# Reviewing a nanobody interface on a DUF2383 domain protein

## The target and its site

The target is a DUF2383 domain-containing protein from the bacterium Pelagicoccus, and the chain shown may be only one domain of it.

Target sequence: MKTTEINQTPVDICNQLLRGELSAVETYGKAIEKFAREPEATVFIQIRDLHERSVEQLRSQVELMSGVPSDSSGSWGMLVNAVQATANVMGKGSALEVLKRGEVYGMRDYEEALGKSDLDEASSKLIRDVLLPRCRENIVALDQLDDS

The binder is a nanobody, a single antibody domain that makes its contacts here through three loops, CDR1, CDR2 and CDR3.

Starting binder sequence: QVQLVESGGGLVQAGGSLRLSCAASGRTDSILYMGWFRQAPGKEREFVAAILVMLELPYYADSVKGRFTISRDNAKNTVYLQMNSLKPEDTAVYYCAAIESDGTFGTKSSAWDYWGQGTQVTVSS

Modelled complex:
């Protein structure tokens, strides 16, 4: 008799990813406020809109699985003020690094989710084809701001 | 309630290297930043380096940039300060410090919530 491993549900996995996306929306909200008069703000607004779309896609996926979507960023909420504080002390370039590193950690979370045997195919397809590529595009967009 | 314990200080010749460690214990999952300050005799504590713990993103004072590296181990309760190309001007007591998750980053000592007792670094010419 094989021992059955304790599995995270696909709902649990998607809700963890959803909490990360909710934090990203909040964090870019703070970046937009801080840099409202800077040309970078236009890019931050575009990226926040993409994270908002990711939130809605993950909420919908959780609901399709008969789960309850998370409404809070959880422990990720710790990062919400880091952009503003870093910009005030270490400058705009350092604040951009906070945003870029956050995107890298989000991308890692999506990659880890794809490695889980418990994740259903529809959720895997959403992550692989939409959410993970979106993170990569956001990193590129942030890198281009460093060039200007 | 967070306790910070520094180690690794000592005497080193100019041009040498030293690695400081800071072990955190207690309620460490609520720490947003960990970092290092230093204080030479008769001077105020000055910012040296910090790391945004969750993202492992480092920040450095201009006077140490390129020579010092802050990093975190895989247990994520210990932060290191690798100090290379040491100068006599780096002689100071080095303090580990931390900012809680509801705090705001700053390079002034008043921004930091928790402090270690310090470790002496002496760089001889």
């Amino acid at each position: 008799m094989k021992t059955t491993e304790i599995n995270q549900t696909p709902v649990d996995i998607c809700n963890q990813l959803l909490r990360g996306e909710l934090s990203a929306v909040e964090t870019y909200g703070k970046a937009i406020e801080k840099f409202a008069r800077e040309p970078e703000a236009t890019v931050f607004i575009q990226i926040r809109d993409l994270h908002e779309r990711s939130v809605e896609q993950l909420r919908s996926q959780v609901e399709l699985m008969s789960g309850v979507p998370s409404d809070s960023s959880g422990s990720w909420g710790m990062l919400v003020n880091a952009v503003q504080a870093t910009a005030n002390v270490m400058g705009k370039g350092s604040a951009l690094e906070v945003l870029k590193r956050g995107e890298v950690y989000g991308m890692r979370d999506y990659e880890e989710a794809l490695g889980k045997s418990d994740l259903d195919e529809a959720s895997s397809k959403l992550i692989r084809d939409v959410l993970l590529p979106r993170c990569r595009e956001n990193i590129v967009a942030l890198d281009q701001l460093d060039d200007s | 309630q967070v306790q910070l314990v520094e180690s690794g200080g000592g005497l080193v010749q100019a041009g040498g290297s030293l690695r400081l460690s800071c072990a955190a214990s207690g309620r460490t999952d609520s720490i947003l930043y960990m970092g290092w300050f230093r204080q030479a005799p008769g001077k105020e504590r000055e910012f040296v380096a910090a790391i945004l713990v969750m993202l492992e993103l480092p920040y450095y004072a201009d006077s140490v940039k390129g020579r010092f590296t802050i990093s975190r181990d895989n247990a994520k309760n210990t932060v290191y300060l690798q100090m290379n190309s040491l100068k006599p001007e780096d002689t100071a007591v080095y303090y580990c410090a931390a900012i809680e998750s509801d705090g705001t980053f700053g390079t002034k000592s008043s921004a930091w919530d928790y402090w270690g007792q310090g470790t002496q670094v002496t760089v001889s010419s």

Both chains are numbered sequentially from the first residue shown, so binder numbers do not follow an antibody numbering scheme. Every structure and every outcome described here is computed, and none has been measured in the laboratory.

The site is mostly helical and runs from target S75 to Y105. Much of it is hydrophobic: W76, M78, L79, A82, A85, V89, M90 and V98. Polar and charged character comes from T86, S94, E97 and R101. In the starting model, CDR2 does most of the work. Binder L52, M54, L55 and L57 cover the stretch from target W76 to Y105, and Y59 reaches T86, M90 and S94. CDR1 adds L32 on target M78 and a hydrogen bond from Y33 to target T86, while CDR3 adds F105 on target V89 and M90.

## CDR1 and CDR3, around M78 and V89

The effect of D29S/G106N/D113S on binding, judged against the starting design, is predicted to be a large improvement. Little at the edited positions accounts for it. Binder residue 29, in CDR1, only grazes target M78 before and after; residue 106, in CDR3, does the same with target V89; and residue 113, also in CDR3, has no steady contact. Elsewhere, binder M54 gains packing on target M78, while Y33 loses its hydrogen bond to target T86. The contacts leave the gain unexplained, and the three edits cannot be credited separately. All three carry forward into the parent sequence.

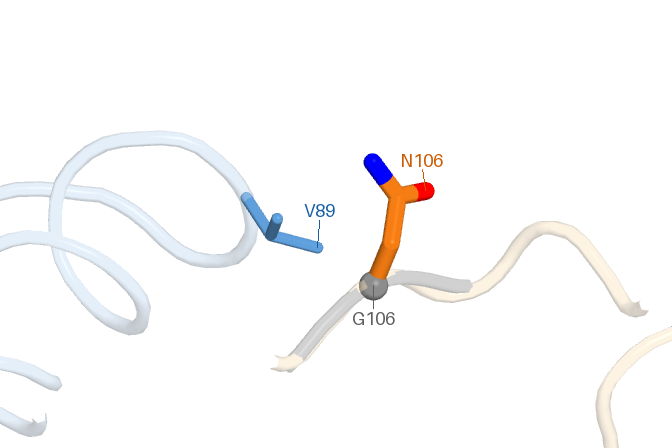
Close-up of G106N, with the old side chain in gray, the new one in orange and target residue V89 in blue. These views use one predicted model apiece and draw its polar contacts as dashes; the discussion ignores those that don't recur across predictions.

All told, the L32D variant is predicted to bind the target more strongly than the parent sequence. The edit swaps a hydrophobic CDR1 side chain for an acidic one, yet D32 still packs on target M78. Around it, binder L52 gives up target L79 and V98 and moves onto M78, M54 reaches target Y105, and Y59 forms a hydrogen bond to target T86. S101 lets go of M78. This is a trade of contacts rather than a clear gain, so the reason stays open. L32D joins the parent sequence.

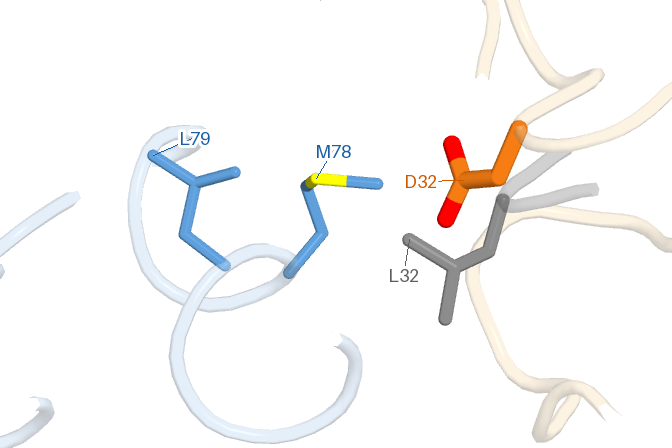
Close-up of L32D beside target residues M78 and L79.

Once N106V is in the sequence, affinity is predicted to be much lower. In the parent sequence, N106 sits in CDR3 and only skims target V89. A valine might look like a natural partner for V89, but the model no longer places the variant reliably on the target. One inference is that position 106 needs a polar side chain more than it needs extra hydrophobic surface. The parent sequence keeps N106.

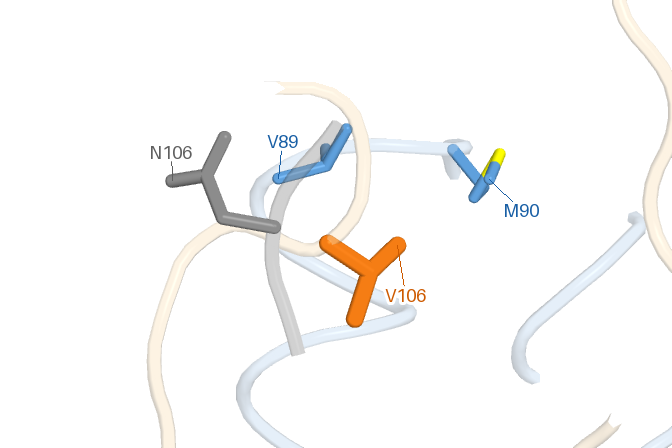
Close-up of N106V near target residues V89 and M90.

The effect of N106S on binding, judged against the parent sequence, is predicted to be a reduction. Serine stays polar but is shorter than asparagine. S106 still brushes target V89, while its neighbor T107 loses its packing on that same residue. The smaller side chain may support this part of CDR3 less well, so polarity alone does not seem to be enough. N106 stays.

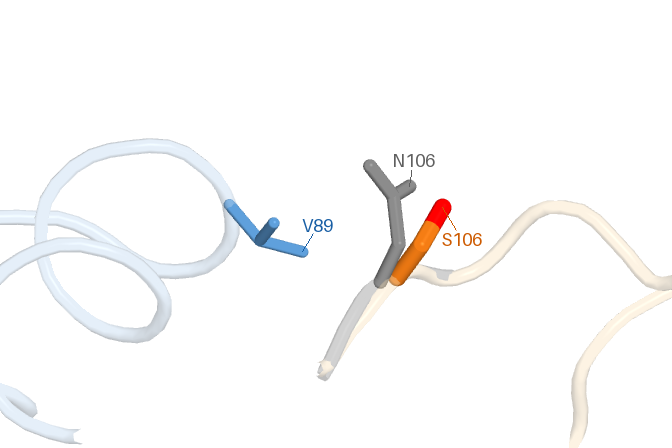
Close-up of N106S beside target residue V89.

## CDR2, along E97, R101 and Y105

All told, the L57F variant is predicted to bind the target more strongly. Residue 57 lies in CDR2, and both leucine and phenylalanine pack on target E97, V98 and R101. The likely benefit is the larger aromatic surface laid against the same three residues. Nearby, binder L52 gains target A82 and the backbone of L55 gains a hydrogen bond to target Y105, while M54 loses Y105 and L55 loses V98. L57F is carried forward.

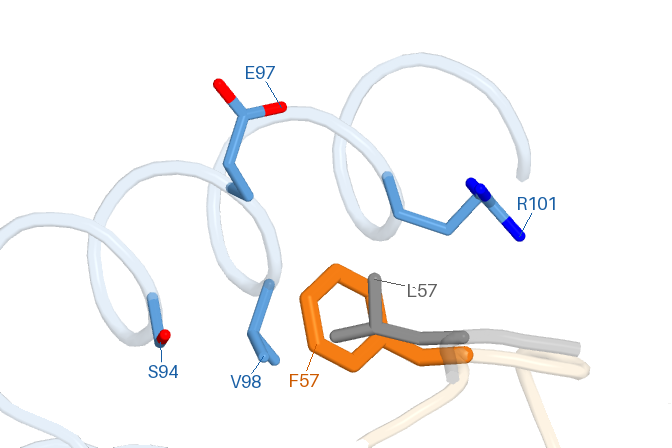
Close-up of L57F among target residues S94, E97, V98 and R101.

Once L55K is in the sequence, affinity is predicted to be much lower. In the parent sequence, L55 packs on target W76, R101, G102 and Y105, and its backbone hydrogen-bonds to R101 and Y105. With lysine there, the model finds no dependable placement. A plausible reason is charge: the edit puts a positive side chain where the parent sequence has a hydrophobic one, close to the positive R101. L55 remains.

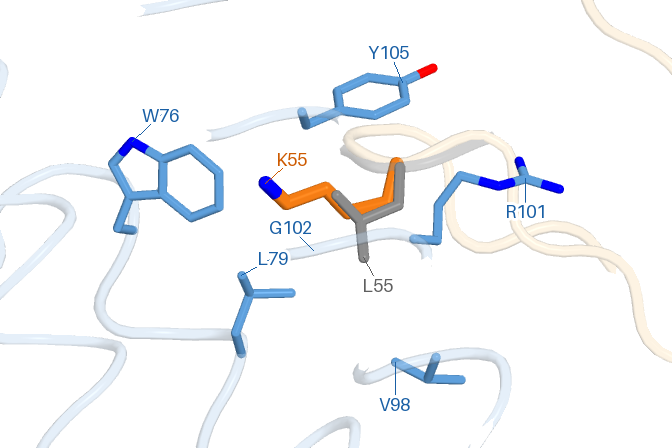
Close-up of L55K, laid onto the earlier design's pose, with target residues W76, L79, V98, R101, G102 and Y105.

## Edits spread over several loops

The effect of D32W/F57V/T107Y on binding, judged against the parent sequence, is predicted to be a large reduction. The edits touch all three loops. In the parent sequence, D32 packs on target M78, F57 on E97, V98 and R101, and T107 on V89; in the variant, none of these positions is modelled with confidence. F57V removes an aromatic ring from CDR2, which may hurt, but the variant cannot say which edit does the damage. None is kept.

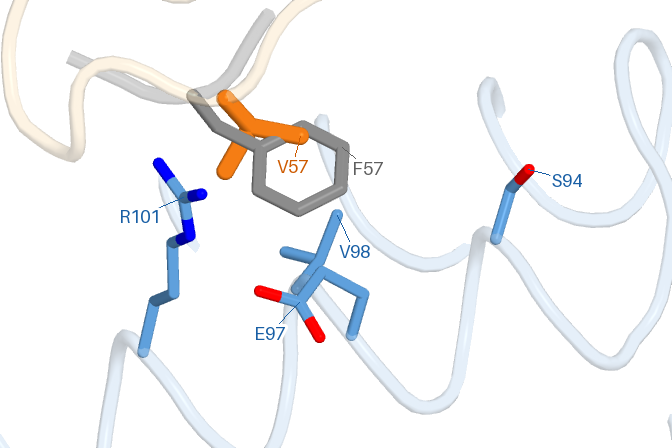
Close-up of F57V, one of the three edits, with target residues S94, E97, V98 and R101.

All told, the D32Y/Y33M/L52K variant is predicted to bind the target much more weakly. D32 and Y33 are in CDR1, where the parent sequence has D32 packed on target M78 and Y33 just touching A82. L52, in CDR2, packs on both of those target residues. The interface is not reliably recovered with the edits in place. L52K is a reasonable suspect, since it sets a positive charge against hydrophobic surface, but its share cannot be separated from the CDR1 edits. The parent sequence is unchanged.

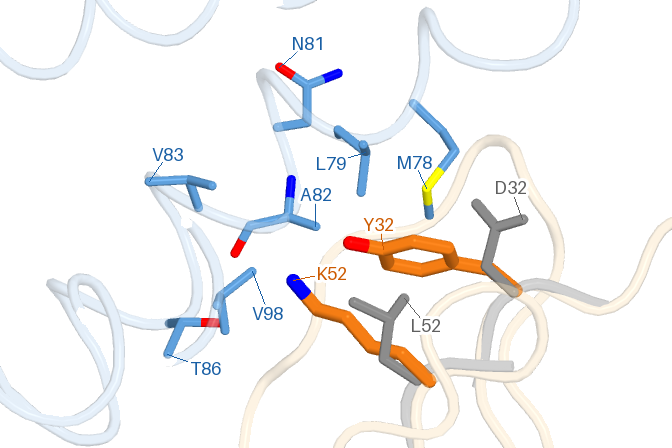
Close-up of L52K and D32Y, laid onto the earlier design's pose, with target residues M78, L79, N81, A82, V83, T86 and V98.

## CDR2 at T86 and W76, and CDR3 at V89

Once Y59F is in the sequence, affinity is predicted to be essentially unchanged. Y59, in CDR2, packs on target T86 and M90 and hydrogen-bonds to T86. Phenylalanine lacks the hydroxyl and loses that bond, but it keeps both packing contacts and adds target V98. The added hydrophobic contact may offset the lost polar one. Y59 stays in the parent sequence.

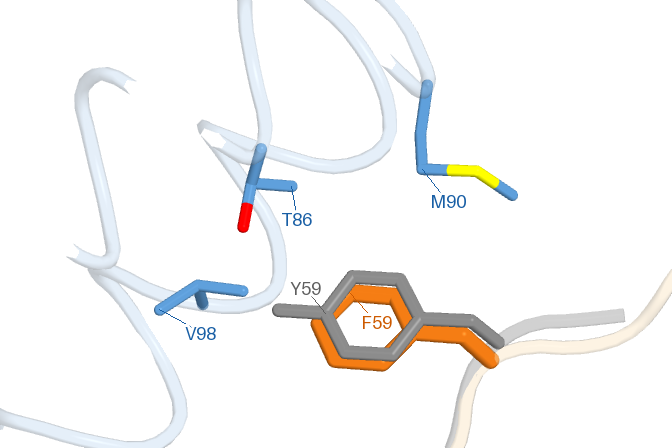
Close-up of Y59F with target residues T86, M90 and V98.

The effect of L55F on binding, judged against the parent sequence, is predicted to be neutral. F55 keeps the packing on target W76, R101, G102 and Y105, along with the backbone hydrogen bonds to R101 and Y105, and it adds M78 and L79. Leucine may already fill this spot well enough that the extra aromatic surface brings no net return. The parent sequence keeps L55.

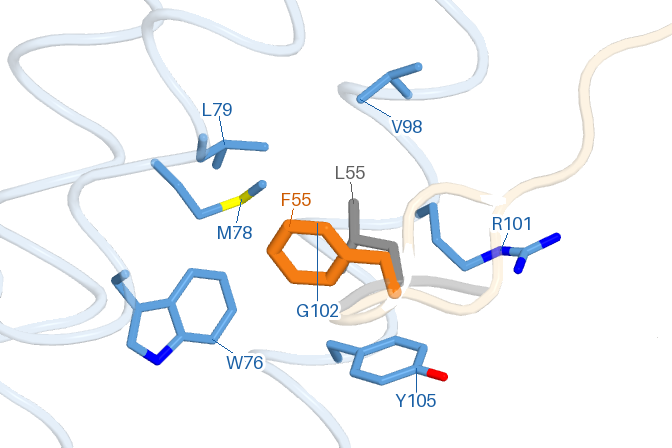
Close-up of L55F with target residues W76, M78, L79, V98, R101, G102 and Y105.

All told, the N106D variant is predicted to bind the target no differently. Aspartate is close to asparagine in size and also polar, though it carries a negative charge. Like N106, it only skims target V89. The similar size and polarity probably explain why the swap is tolerated. N106 is retained.

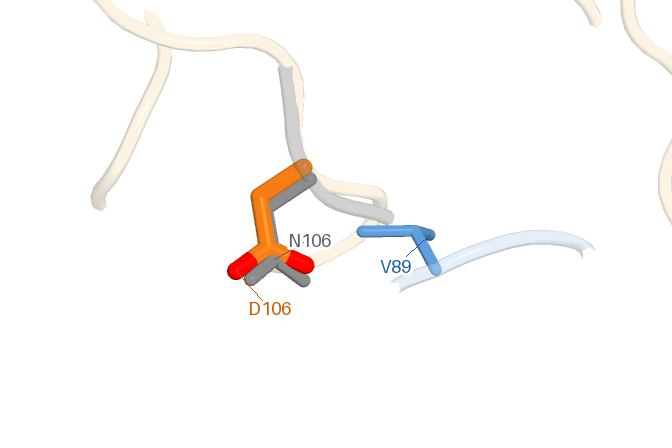
Close-up of N106D beside target residue V89.

Once D32T/L55F/Y59N is in the sequence, affinity is predicted to be much lower. The parent contacts at these positions, D32 on target M78, L55 around W76 and R101, and Y59 on T86 and M90, are no longer modelled with confidence. L55F is neutral by itself, so suspicion shifts to D32T, Y59N or the combination. Y59N does replace an aromatic ring with a small polar group, but this variant does not isolate it. All three edits are dropped.

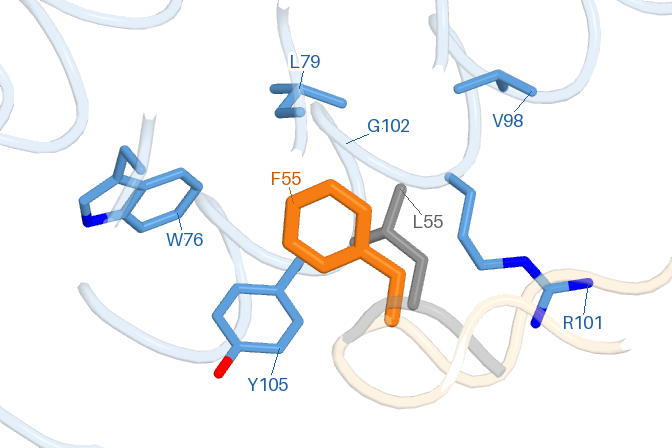
Close-up of L55F, one of the three edits, with target residues W76, L79, V98, R101, G102 and Y105.

## CDR3 and the hydrophobic middle of the site

The effect of T107F on binding, judged against the parent sequence, is predicted to be a large reduction. F107, in CDR3, still packs on target V89, just as T107 does. The losses are in CDR2: L52 lets go of target M78 and A82, and the backbone of L55 loses its hydrogen bond to Y105. M54 gains Y105 and F57 gains S94, evidently without making up the difference. The bulk of phenylalanine may disturb how the loops settle together. T107 stays.

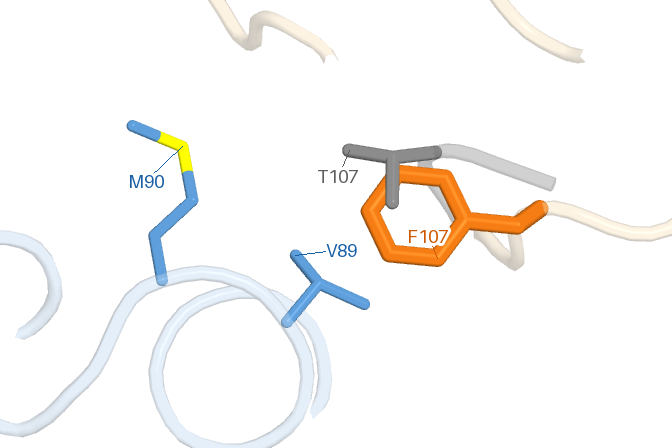
Close-up of T107F with target residues V89 and M90.

All told, the L52F variant is predicted to bind the target about as well as the parent sequence. F52, in CDR2, keeps the packing on target M78 and A82 and adds L79. Both side chains are hydrophobic and suit this surface, which may be why the larger one changes so little. L52 is kept.

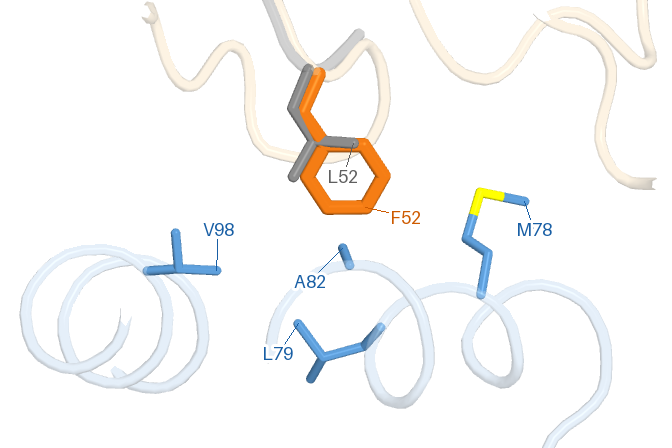
Close-up of L52F with target residues M78, L79, A82 and V98.

Once T104I is in the sequence, affinity is predicted to be much the same. T104, in CDR3, makes only a faint contact with target A85, whereas I104 packs on target N81. A hydrophobic side chain against a polar one probably offers little, which fits the flat result. T104 remains.

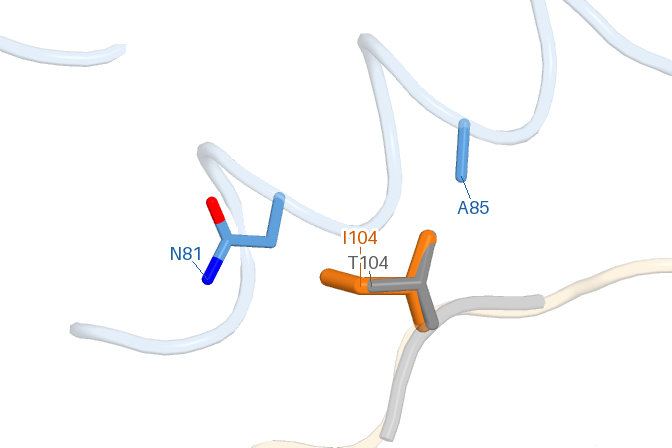
Close-up of T104I with target residues N81 and A85.

The effect of D32I/Y59N/N106W on binding, judged against the parent sequence, is predicted to be a large reduction. Again the model gives no trustworthy placement, so the parent contacts of D32 with target M78, and of Y59 with T86 and M90, cannot be traced. N106W puts a large hydrophobic group where valine alone already fails, and Y59N again removes a ring, but the blame cannot be divided. The parent sequence stands.

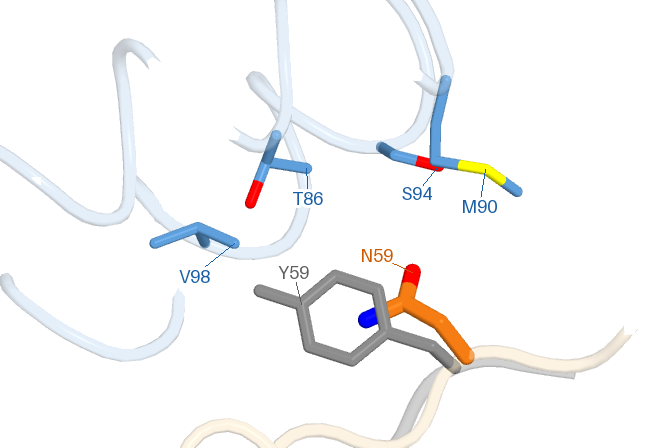
Close-up of Y59N, one of the three edits, with target residues T86, M90, S94 and V98.

All told, the Y33A variant is predicted to bind the target much more weakly. This is striking, because Y33, in CDR1, only lightly touches target A82 in the parent sequence. The direct contact is too small to explain the loss. Perhaps the large aromatic side chain helps hold the binder's own loops in shape, though the contacts do not show this. Y33 stays.

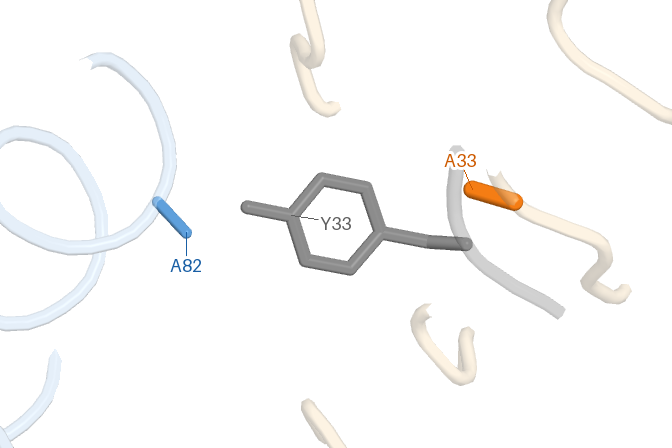
Close-up of Y33A beside target residue A82.

## The assembled binder

The best design overall is the starting nanobody with D29S, L32D, L57F, G106N and D113S. It is predicted to bind far more strongly than the starting design, through a confidently modelled interface.

Final binder sequence: QVQLVESGGGLVQAGGSLRLSCAASGRTSSIDYMGWFRQAPGKEREFVAAILVMLEFPYYADSVKGRFTISRDNAKNTVYLQMNSLKPEDTAVYYCAAIESDGTFNTKSSAWSYWGQGTQVTVSS

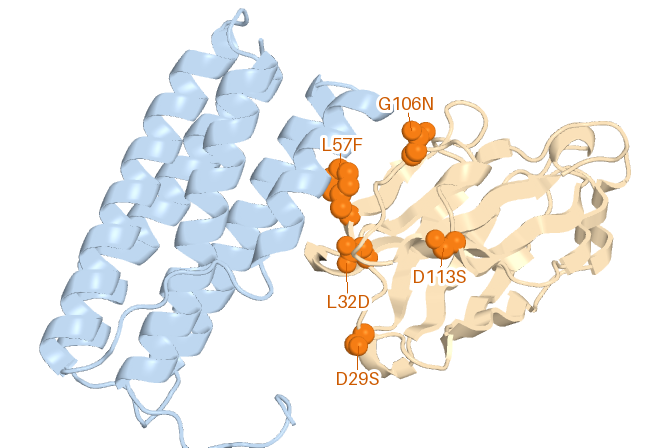
The whole final complex, with the target in pale blue, the binder in pale orange and the side chains that differ from the starting design as orange spheres.

## What this target wants from a binder

The predictions favor a CDR2 that presents hydrophobic side chains to the helical surface. Positions 52 and 55 accept leucine or phenylalanine about equally: the first covers target M78 and A82, the second W76, R101, G102 and Y105. Lysine at 55 is strongly disfavored; at 52 it appears only in a failed combination, so caution is the fair reading. Position 57 favors phenylalanine over leucine against target E97, V98 and R101. Position 59 takes tyrosine or phenylalanine on T86 and M90, so the ring seems to matter more than the hydrogen bond. Asparagine there appears only in failed combinations.

In CDR1, the predictions favor aspartate over leucine at 32, for reasons the contacts do not reveal, and they favor keeping Y33 rather than cutting it back to alanine. In CDR3, position 106 suits asparagine or aspartate, does less well with serine and poorly with valine. T107 is best left small, since phenylalanine there is costly even while it holds on to V89. The benefit of D29S, G106N and D113S is established only for the three together.

The broader lesson is that added contacts are a weak guide here. Several edits gain packing without any predicted gain in affinity, and some of the most sensitive positions barely meet the target.